# Fitting a helical minibinder to a nonpolar patch on CbiX

The chosen site on the cobalamin (vitamin B12) biosynthesis protein CbiX from Kyrpidia posed a problem of mixed chemistry. Leucine, isoleucine and proline side chains lay between a helix and a glycine-rich stretch of strand and loop, with acidic groups nearby. A binder had to cover the nonpolar surface without stranding charges or backbone groups away from water. All structures and outcomes described here were computed, with a model's assessment of the interface standing in for measurement.

Target sequence: MAGTAVLLIGHGSQLQTAAEDMYRVMDDLKRSGRWDIVEAAFLEITPPSIPEGIERCINQGAGRVVIVPYFLHLGKHVLRDLPRIIEEAGRRHPGIQIGLGGHLGYDPRLALIVEERAEQALAAMDTAVG

Starting minibinder: GKYPVDERQLENFIKALKKGDYDEALMYFLIMWTALGMKSSKKEFFEDLKERMKKDPEAYKKLEKFYELFIKQ

Backbone model:
């Protein structure tokens, strides 16, 4: 039975640790048990490339791959390259459903995260004064 | 129109165009296009959306710039 994969997309970086937060999110998704296959891929520099990441999902039995760009905002190079990469992947894998889930962008939960981080800093400042 | 799209994604596309947020509009375009299985070209799908949007002059006016930025090639 074909499964569903979630493919998280990062930018890629010369710094090997730059993707660690995305890998933690990926691990949380795996532990949730709701997704058969969770993989990471990158636009540039860091392996695997997006085509390689899609193939990793397929090799694990995915019949559907949902791509989620792990970005708060999109750069011009991402917007230029991602449509071409997805189109080619569709041609290369005609029996596989490849969909785009949208980037992170805006979500009201982000405001909650910002508030929490601000409150933590304020608490530390109050302790230092005391 | 010719291609069955998710109405929520189409509405989001239209809202993004009206705000002039062409990057956000592209994401909704791609969500719809990939959901259809990419059986049409992006240009063919764009033309279908354009036909649907003739009744919304504000959004329709923004489609020319969207086309220049992302579809024309």
């Amino acid at each position: 039975m074909a499964g569903t994969a979630v493919l998280l997309i990062g930018h890629g970086s010369q710094l090997q640790t730059a993707a660690e937060d995305m890998y933690r999110v990926m691990d949380d998704l795996k532990r949730s048990g709701r997704w058969d296959i969770v993989e990471a891929a990158f636009l540039e520099i860091t392996p695997p490339s997006i085509p390689e990441g899609i193939e990793r999902c397929i090799n694990q039995g995915a019949g559907r791959v949902v791509i989620v760009p792990y970005f708060l905002h999109l750069g011009k190079h991402v917007l230029r390259d991602l449509p071409r990469i997805i189109e080619e992947a569709g041609r290369r894998h005609p029996g596989i459903q490849i969909g785009l889930g949208g980037h992170l962008g805006y979500d009201p939960r982000l405001a909650l995260i910002v508030e929490e981080r601000a409150e933590q800093a304020l608490a530390a400042m109050d302790t230092a004064v005391g | 129109g010719k291609y069955p799209v998710d109405e929520r994604q189409l509405e989001n596309f239209i809202k993004a165009l009206k705000k002039g947020d062409y990057d956000e509009a592209l994401m909704y375009f791609l969500i719809m296009w990939t959901a259809l299985g990419m059986k049409s070209s992006k240009k063919e799908f764009f033309e279908d959306l354009k036909e649907r949007m003739k009744k919304d002059p504000e959004a329709y006016k923004k489609l020319e710039k969207f086309y220049e930025l992302f579809i024309k090639q």

The binder had 73 residues, so every residue numbered 74 or higher below belongs to the target. Binder helix 2 supplied most of the starting interface. D23 and L26 lay against target L79, while M27, L30 and I31 gathered around target L100, whose backbone formed a hydrogen bond with T34. Target E87 rested against W33 and made a salt bridge with K42 of binder helix 3. A script chose the replacements, making each variant from the working design, the best one up to that point.

## Helix 2 and the scaffold around it

The first variant combined K15->E in helix 1 with L30->I in helix 2, and was predicted to be harmless. Position 15 had no lasting contact before or after, and isoleucine met target P83 and L100 as leucine had. Nearby, L26 slid from target L79 to P83. The two isomers apparently covered the patch about equally well, and with no gain the starting design was retained.

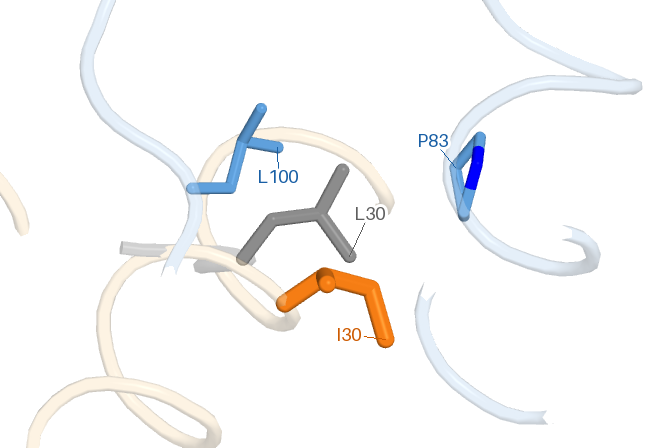
L30->I beside target P83 and L100, with the old side chain in gray, the new one in orange and target residues in blue. The close-ups each come from a single predicted structure, whose polar contacts are dashed; the text goes by what most predictions agree on, which may be fewer bonds.

D23->Q, early in helix 2, left the prediction essentially unchanged and was not kept. Glutamine leaned on target L79 just as aspartate had, suggesting that this contact did not need a negative charge.

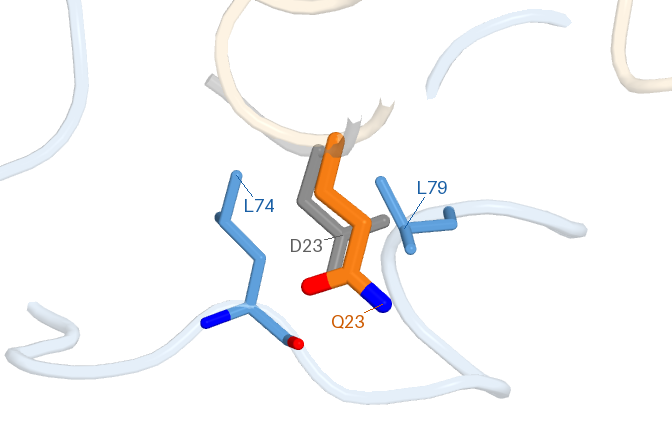
D23->Q with target L74 and L79.

A variant with L30->H, W33->L and the C-terminal Q73->S came out level with the working design and was set aside. Histidine kept target L100, exchanged P83 for I86 and formed a hydrogen bond to E87. The smaller residue at 33 lost its contact with E87, and position 73 remained free of the target. The binder also shifted, bringing D23 into a salt bridge with target R84, so new polar contacts may have offset lost packing.

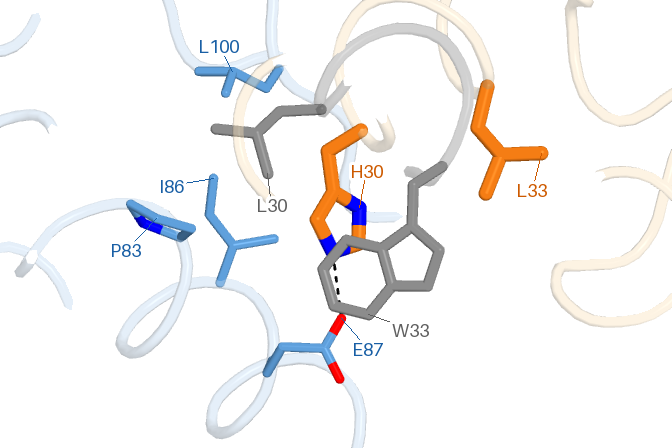
L30->H and W33->L with target P83, I86, E87 and L100.

The calculation was indifferent to M32->F in helix 2 together with F46->Y and K54->E in helix 3. None of these positions engaged the target steadily in either form. Additional packing appeared elsewhere, including L30 against target L82, but brought no predicted advantage, and the working design stayed as it was.

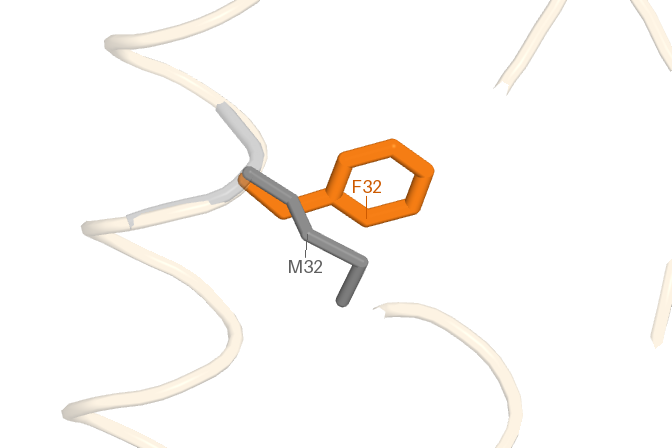
M32->F, with no target residue near enough to be drawn.

## Along the target's strand and helix

D23->F with T34->D, at opposite ends of helix 2, was strongly disfavored. The model could not place this variant reliably, so there were no new contacts to interpret. Threonine had sat against target G99 and bonded to the backbone of L100. Aspartate would bring a charge to that spot and remove a hydroxyl donor, which made it a plausible culprit, although the bulky phenylalanine near target L79 could also have contributed.

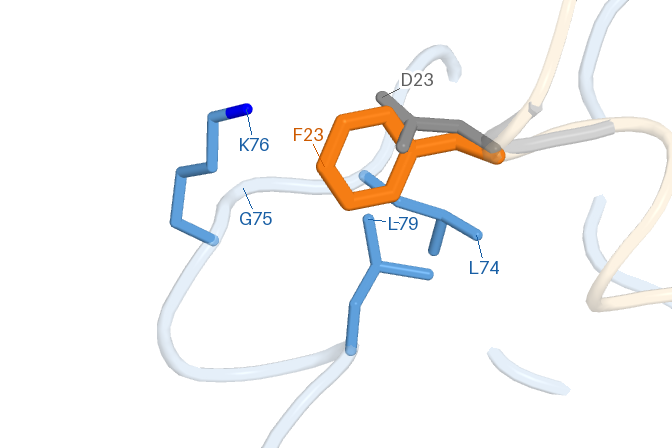
D23->F laid onto the earlier design's pose, with target L74, G75, K76 and L79.

Combining I31->F, W33->R and K42->H gave a far poorer predicted binder, with no dependable position on the target. I31 had packed against target L100, while W33 and K42 had both engaged E87. A rigid ring at 31 might have crowded the strand just as both partners of E87 were altered, but the effects could not be separated.

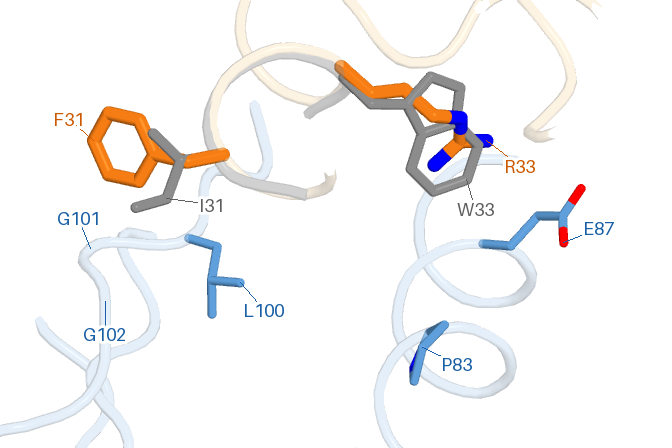
I31->F and W33->R laid onto the earlier design's pose, with target P83, E87, L100, G101 and G102.

The single replacement L26->Q in helix 2 was predicted to be harmful. Leucine had covered target L79, whereas the glutamine variant's placement was uncertain. A flexible amide, which prefers water or hydrogen-bond partners, was probably a poor substitute against that hydrocarbon surface.

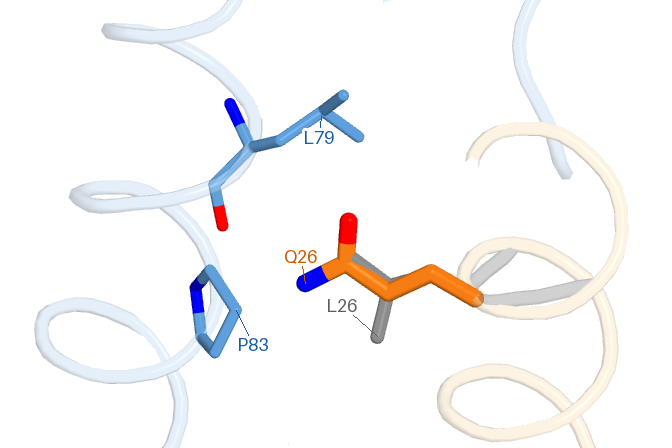
L26->Q laid onto the earlier design's pose, with target L79 and P83.

Reversing a helix 3 charge with K42->E made the design neither more nor less likely to bind, by the model. The salt bridge to target E87 disappeared, as did the packing of W33 there, while T34 and M38 picked up target I86 and P83, respectively. The ion pair therefore seemed dispensable, as exposed ones often are when water competes for both charges. The starting sequence remained the working design.

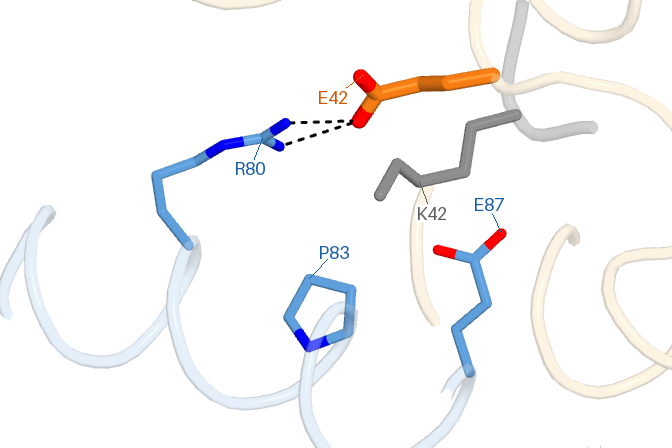
K42->E with target R80, P83 and E87.

L26->Y came out ahead in the prediction and became the working design. Where leucine had touched target L79, tyrosine lay against P83 and formed a hydrogen bond to E87. Its neighbors also turned toward the target helix: M27 traded L74 and G102 for L82 and P83, and L30 traded L100 for E87. Aromatic faces pack well on proline rings, which could explain why tyrosine helped where glutamine, also capable of hydrogen bonding, had not.

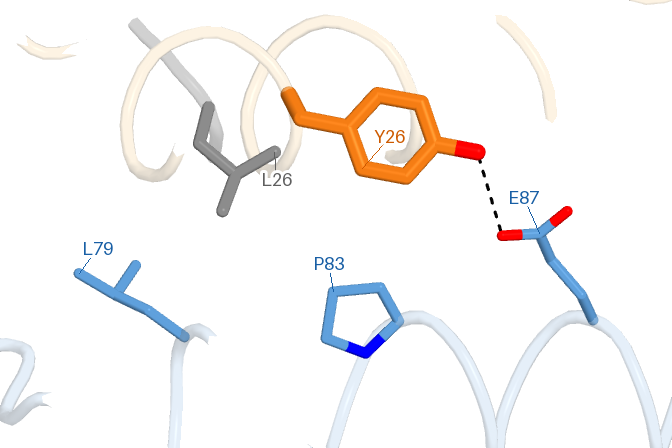
L26->Y with target L79, P83 and E87.

## The rim and outlying positions

Made on the Y26 design, R52->E in helix 3 was disfavored. Neither side chain held a steady contact with the target, so the contacts did not explain the loss. An effect on overall charge or on the binder's own fold was possible.

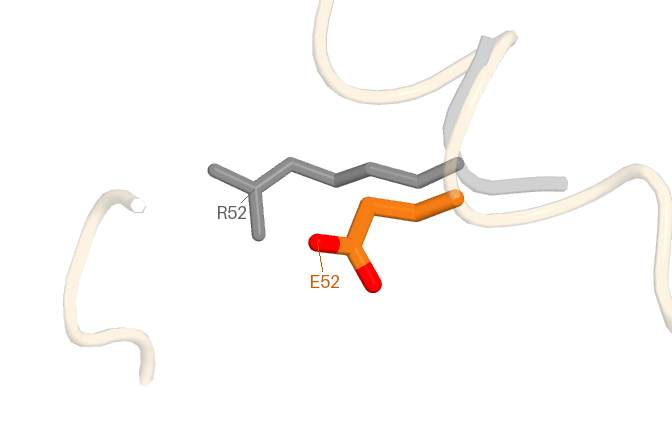
R52->E, with no target residue within drawing range.

The helix 2 combination of D23->Q, W33->K and A35->D came out behind. In a shifted complex, residue 23 moved from target L79 to R80, residue 33 gave up what had become a glancing contact with E87, and L30 lost E87 as well. Position 35 had no steady target partner either way. Because D23->Q had been harmless in the starting design, suspicion fell on the new charges at 33 and 35, though neither was tested alone.

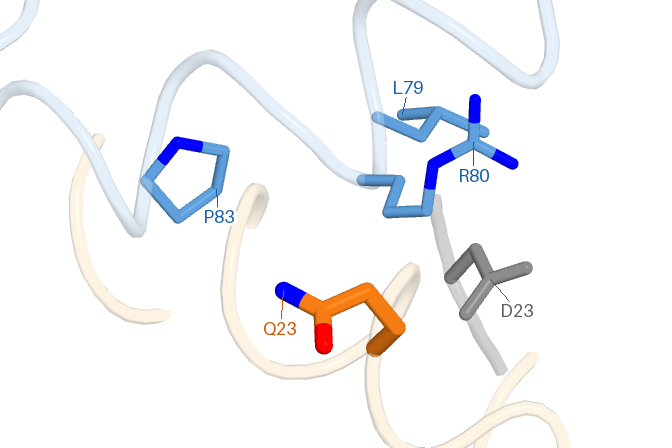
D23->Q with target L79, R80 and P83.

With E24->R and Y28->F in helix 2, the design was less likely to bind, by the model. Glutamate had grazed target L74 and L79, and arginine instead brushed L74, H103 and Y106. Phenylalanine lost the faint contact of Y28 with H103. Perhaps more important, Y26 lost both P83 and its bond to E87, so changes at the rim may have drawn it off the target helix.

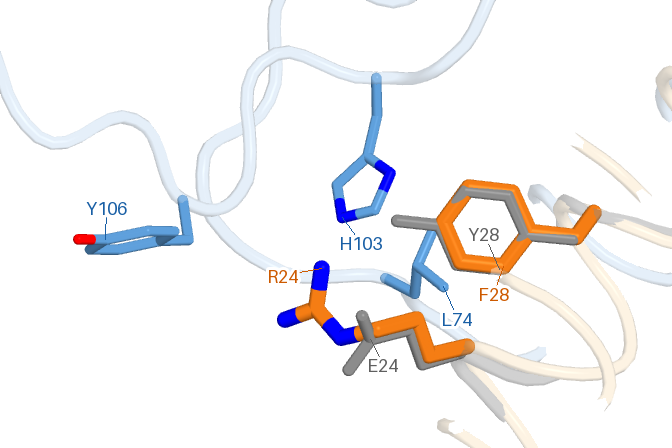
E24->R and Y28->F with target L74, H103 and Y106, the old binder laid onto the new pose.

D23->A, E24->N and A35->S were together predicted to be harmless and were not carried forward. Residue 23 moved from target L79 to L74, residue 24 stayed marginal, and residue 35 still had no steady partner. Y26 lost its bond to E87 but gained L79, while M27 returned to L74 and G102. The rim seemed to tolerate small neutral side chains, and the tyrosine hydrogen bond looked replaceable.

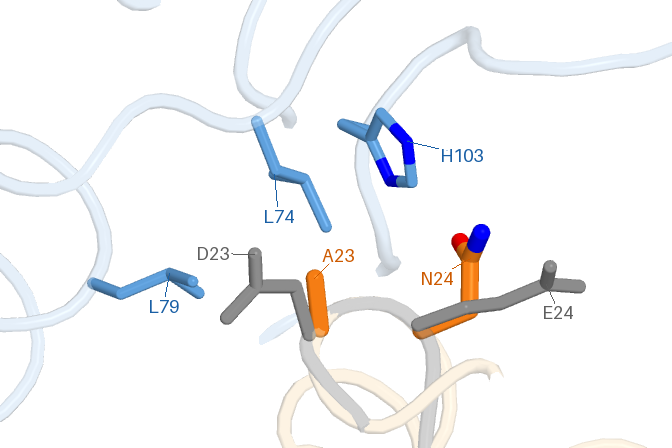
D23->A and E24->N with target L74, L79 and H103, the old binder laid onto the new pose.

## The proline patch and flanking loops

L30->F in helix 2, paired with F45->L in helix 3, gave a better predicted binder, and both replacements entered the working design. Phenylalanine kept the leucine's contacts with target P83 and E87 and also reached I86 and L100, spanning helix and strand. W33 settled back against E87, while Y26 lost its hydrogen bond and M27 left L100. Fuller coverage by F30 was the likeliest explanation, but L45, despite having no steady target contact, might have helped through the fold.

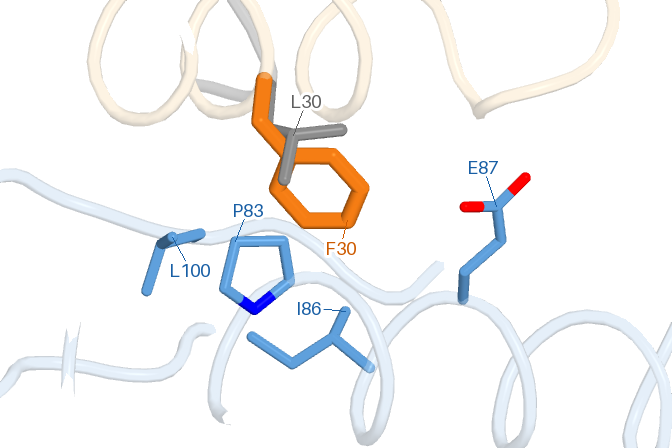
L30->F with target P83, I86, E87 and L100.

Y26->A fell far behind in the prediction. Alanine touched target L79 in place of P83, and the binder shifted, with M27 losing P83 and F30 losing I86 and E87. New contacts, including a salt bridge from D23 to target K76, did not compensate. Since Y26 had already lacked its hydrogen bond in the working design, the result pointed to the ring itself as the support for this arrangement.

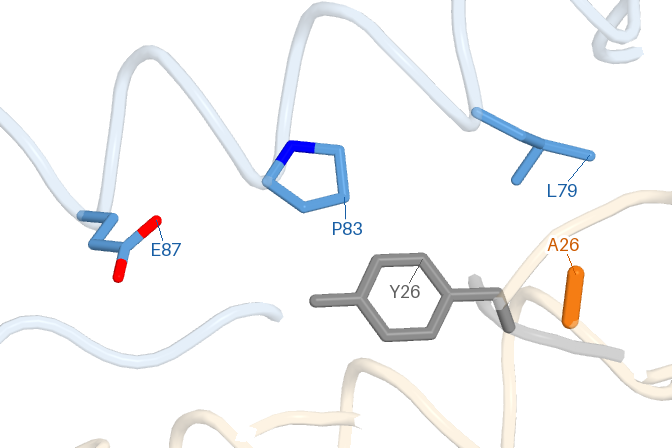
Y26->A with target L79, P83 and E87.

K15->R, M53->L and F70->K, in helices 1, 3 and 4, were jointly favored by the calculation and were kept. None made steady contact with the target before or after. Elsewhere, R8 gained a hydrogen bond to the backbone of target Y106, and Y28 came to rest on L74. A small adjustment of the helical bundle may have brought these residues toward the target's loops, but no single replacement could be credited.

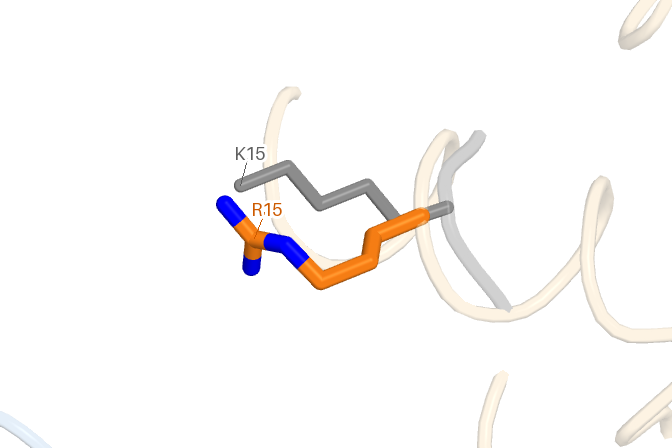
K15->R, with no target residue close enough to appear.

## The assembled interface

That last variant was the best overall, carrying K15->R, L26->Y, L30->F, F45->L, M53->L and F70->K. It was a far better predicted binder than the starting design, and its interface was modelled with confidence.

Final sequence: GKYPVDERQLENFIRALKKGDYDEAYMYFFIMWTALGMKSSKKELFEDLKERLKKDPEAYKKLEKFYELKIKQ

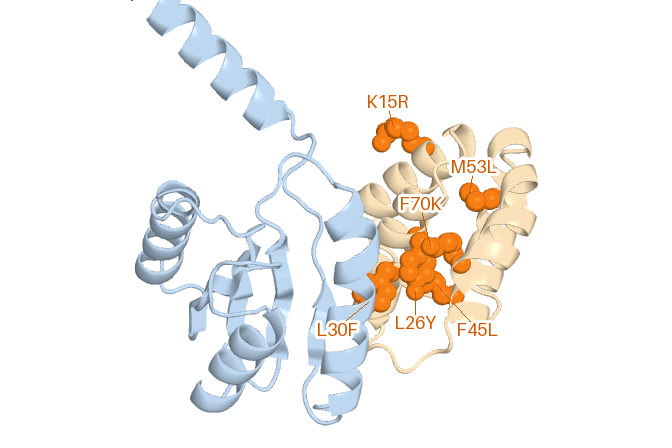
The whole final complex, with the target in pale blue, the binder in pale orange and side chains that differ from the start as orange spheres.

The predictions favored a helix presenting a broad nonpolar face, with aromatic rings one turn apart. The clearest evidence was for tyrosine at 26 against target P83. Phenylalanine at 30, reaching from the target helix to L100, was favored as part of a pair. Alongside them, M27 covered target V78, L79, L82 and P83, I31 lay on L100 and G101, and T34 supplied a small, neutral hydrogen-bonding group at the strand. These three were never varied alone, so the case for keeping them rested mainly on their contacts.

Around that center, Y28 met target L74 and H103, W33 lay against E87, and R8 bonded to the Y106 backbone and paired with D107. The charge at 23 and the salt bridge from K42 appeared optional. The calculation disfavored glutamine or alanine at 26 and glutamate at 52. It also disfavored combinations that put charges at 33, 34 or 35, phenylalanine at 23 or 31, or arginine at 24 with phenylalanine at 28. On the whole, predicted binding seemed to depend more on covering the surface between target P83 and L100 than on any one polar bond to E87.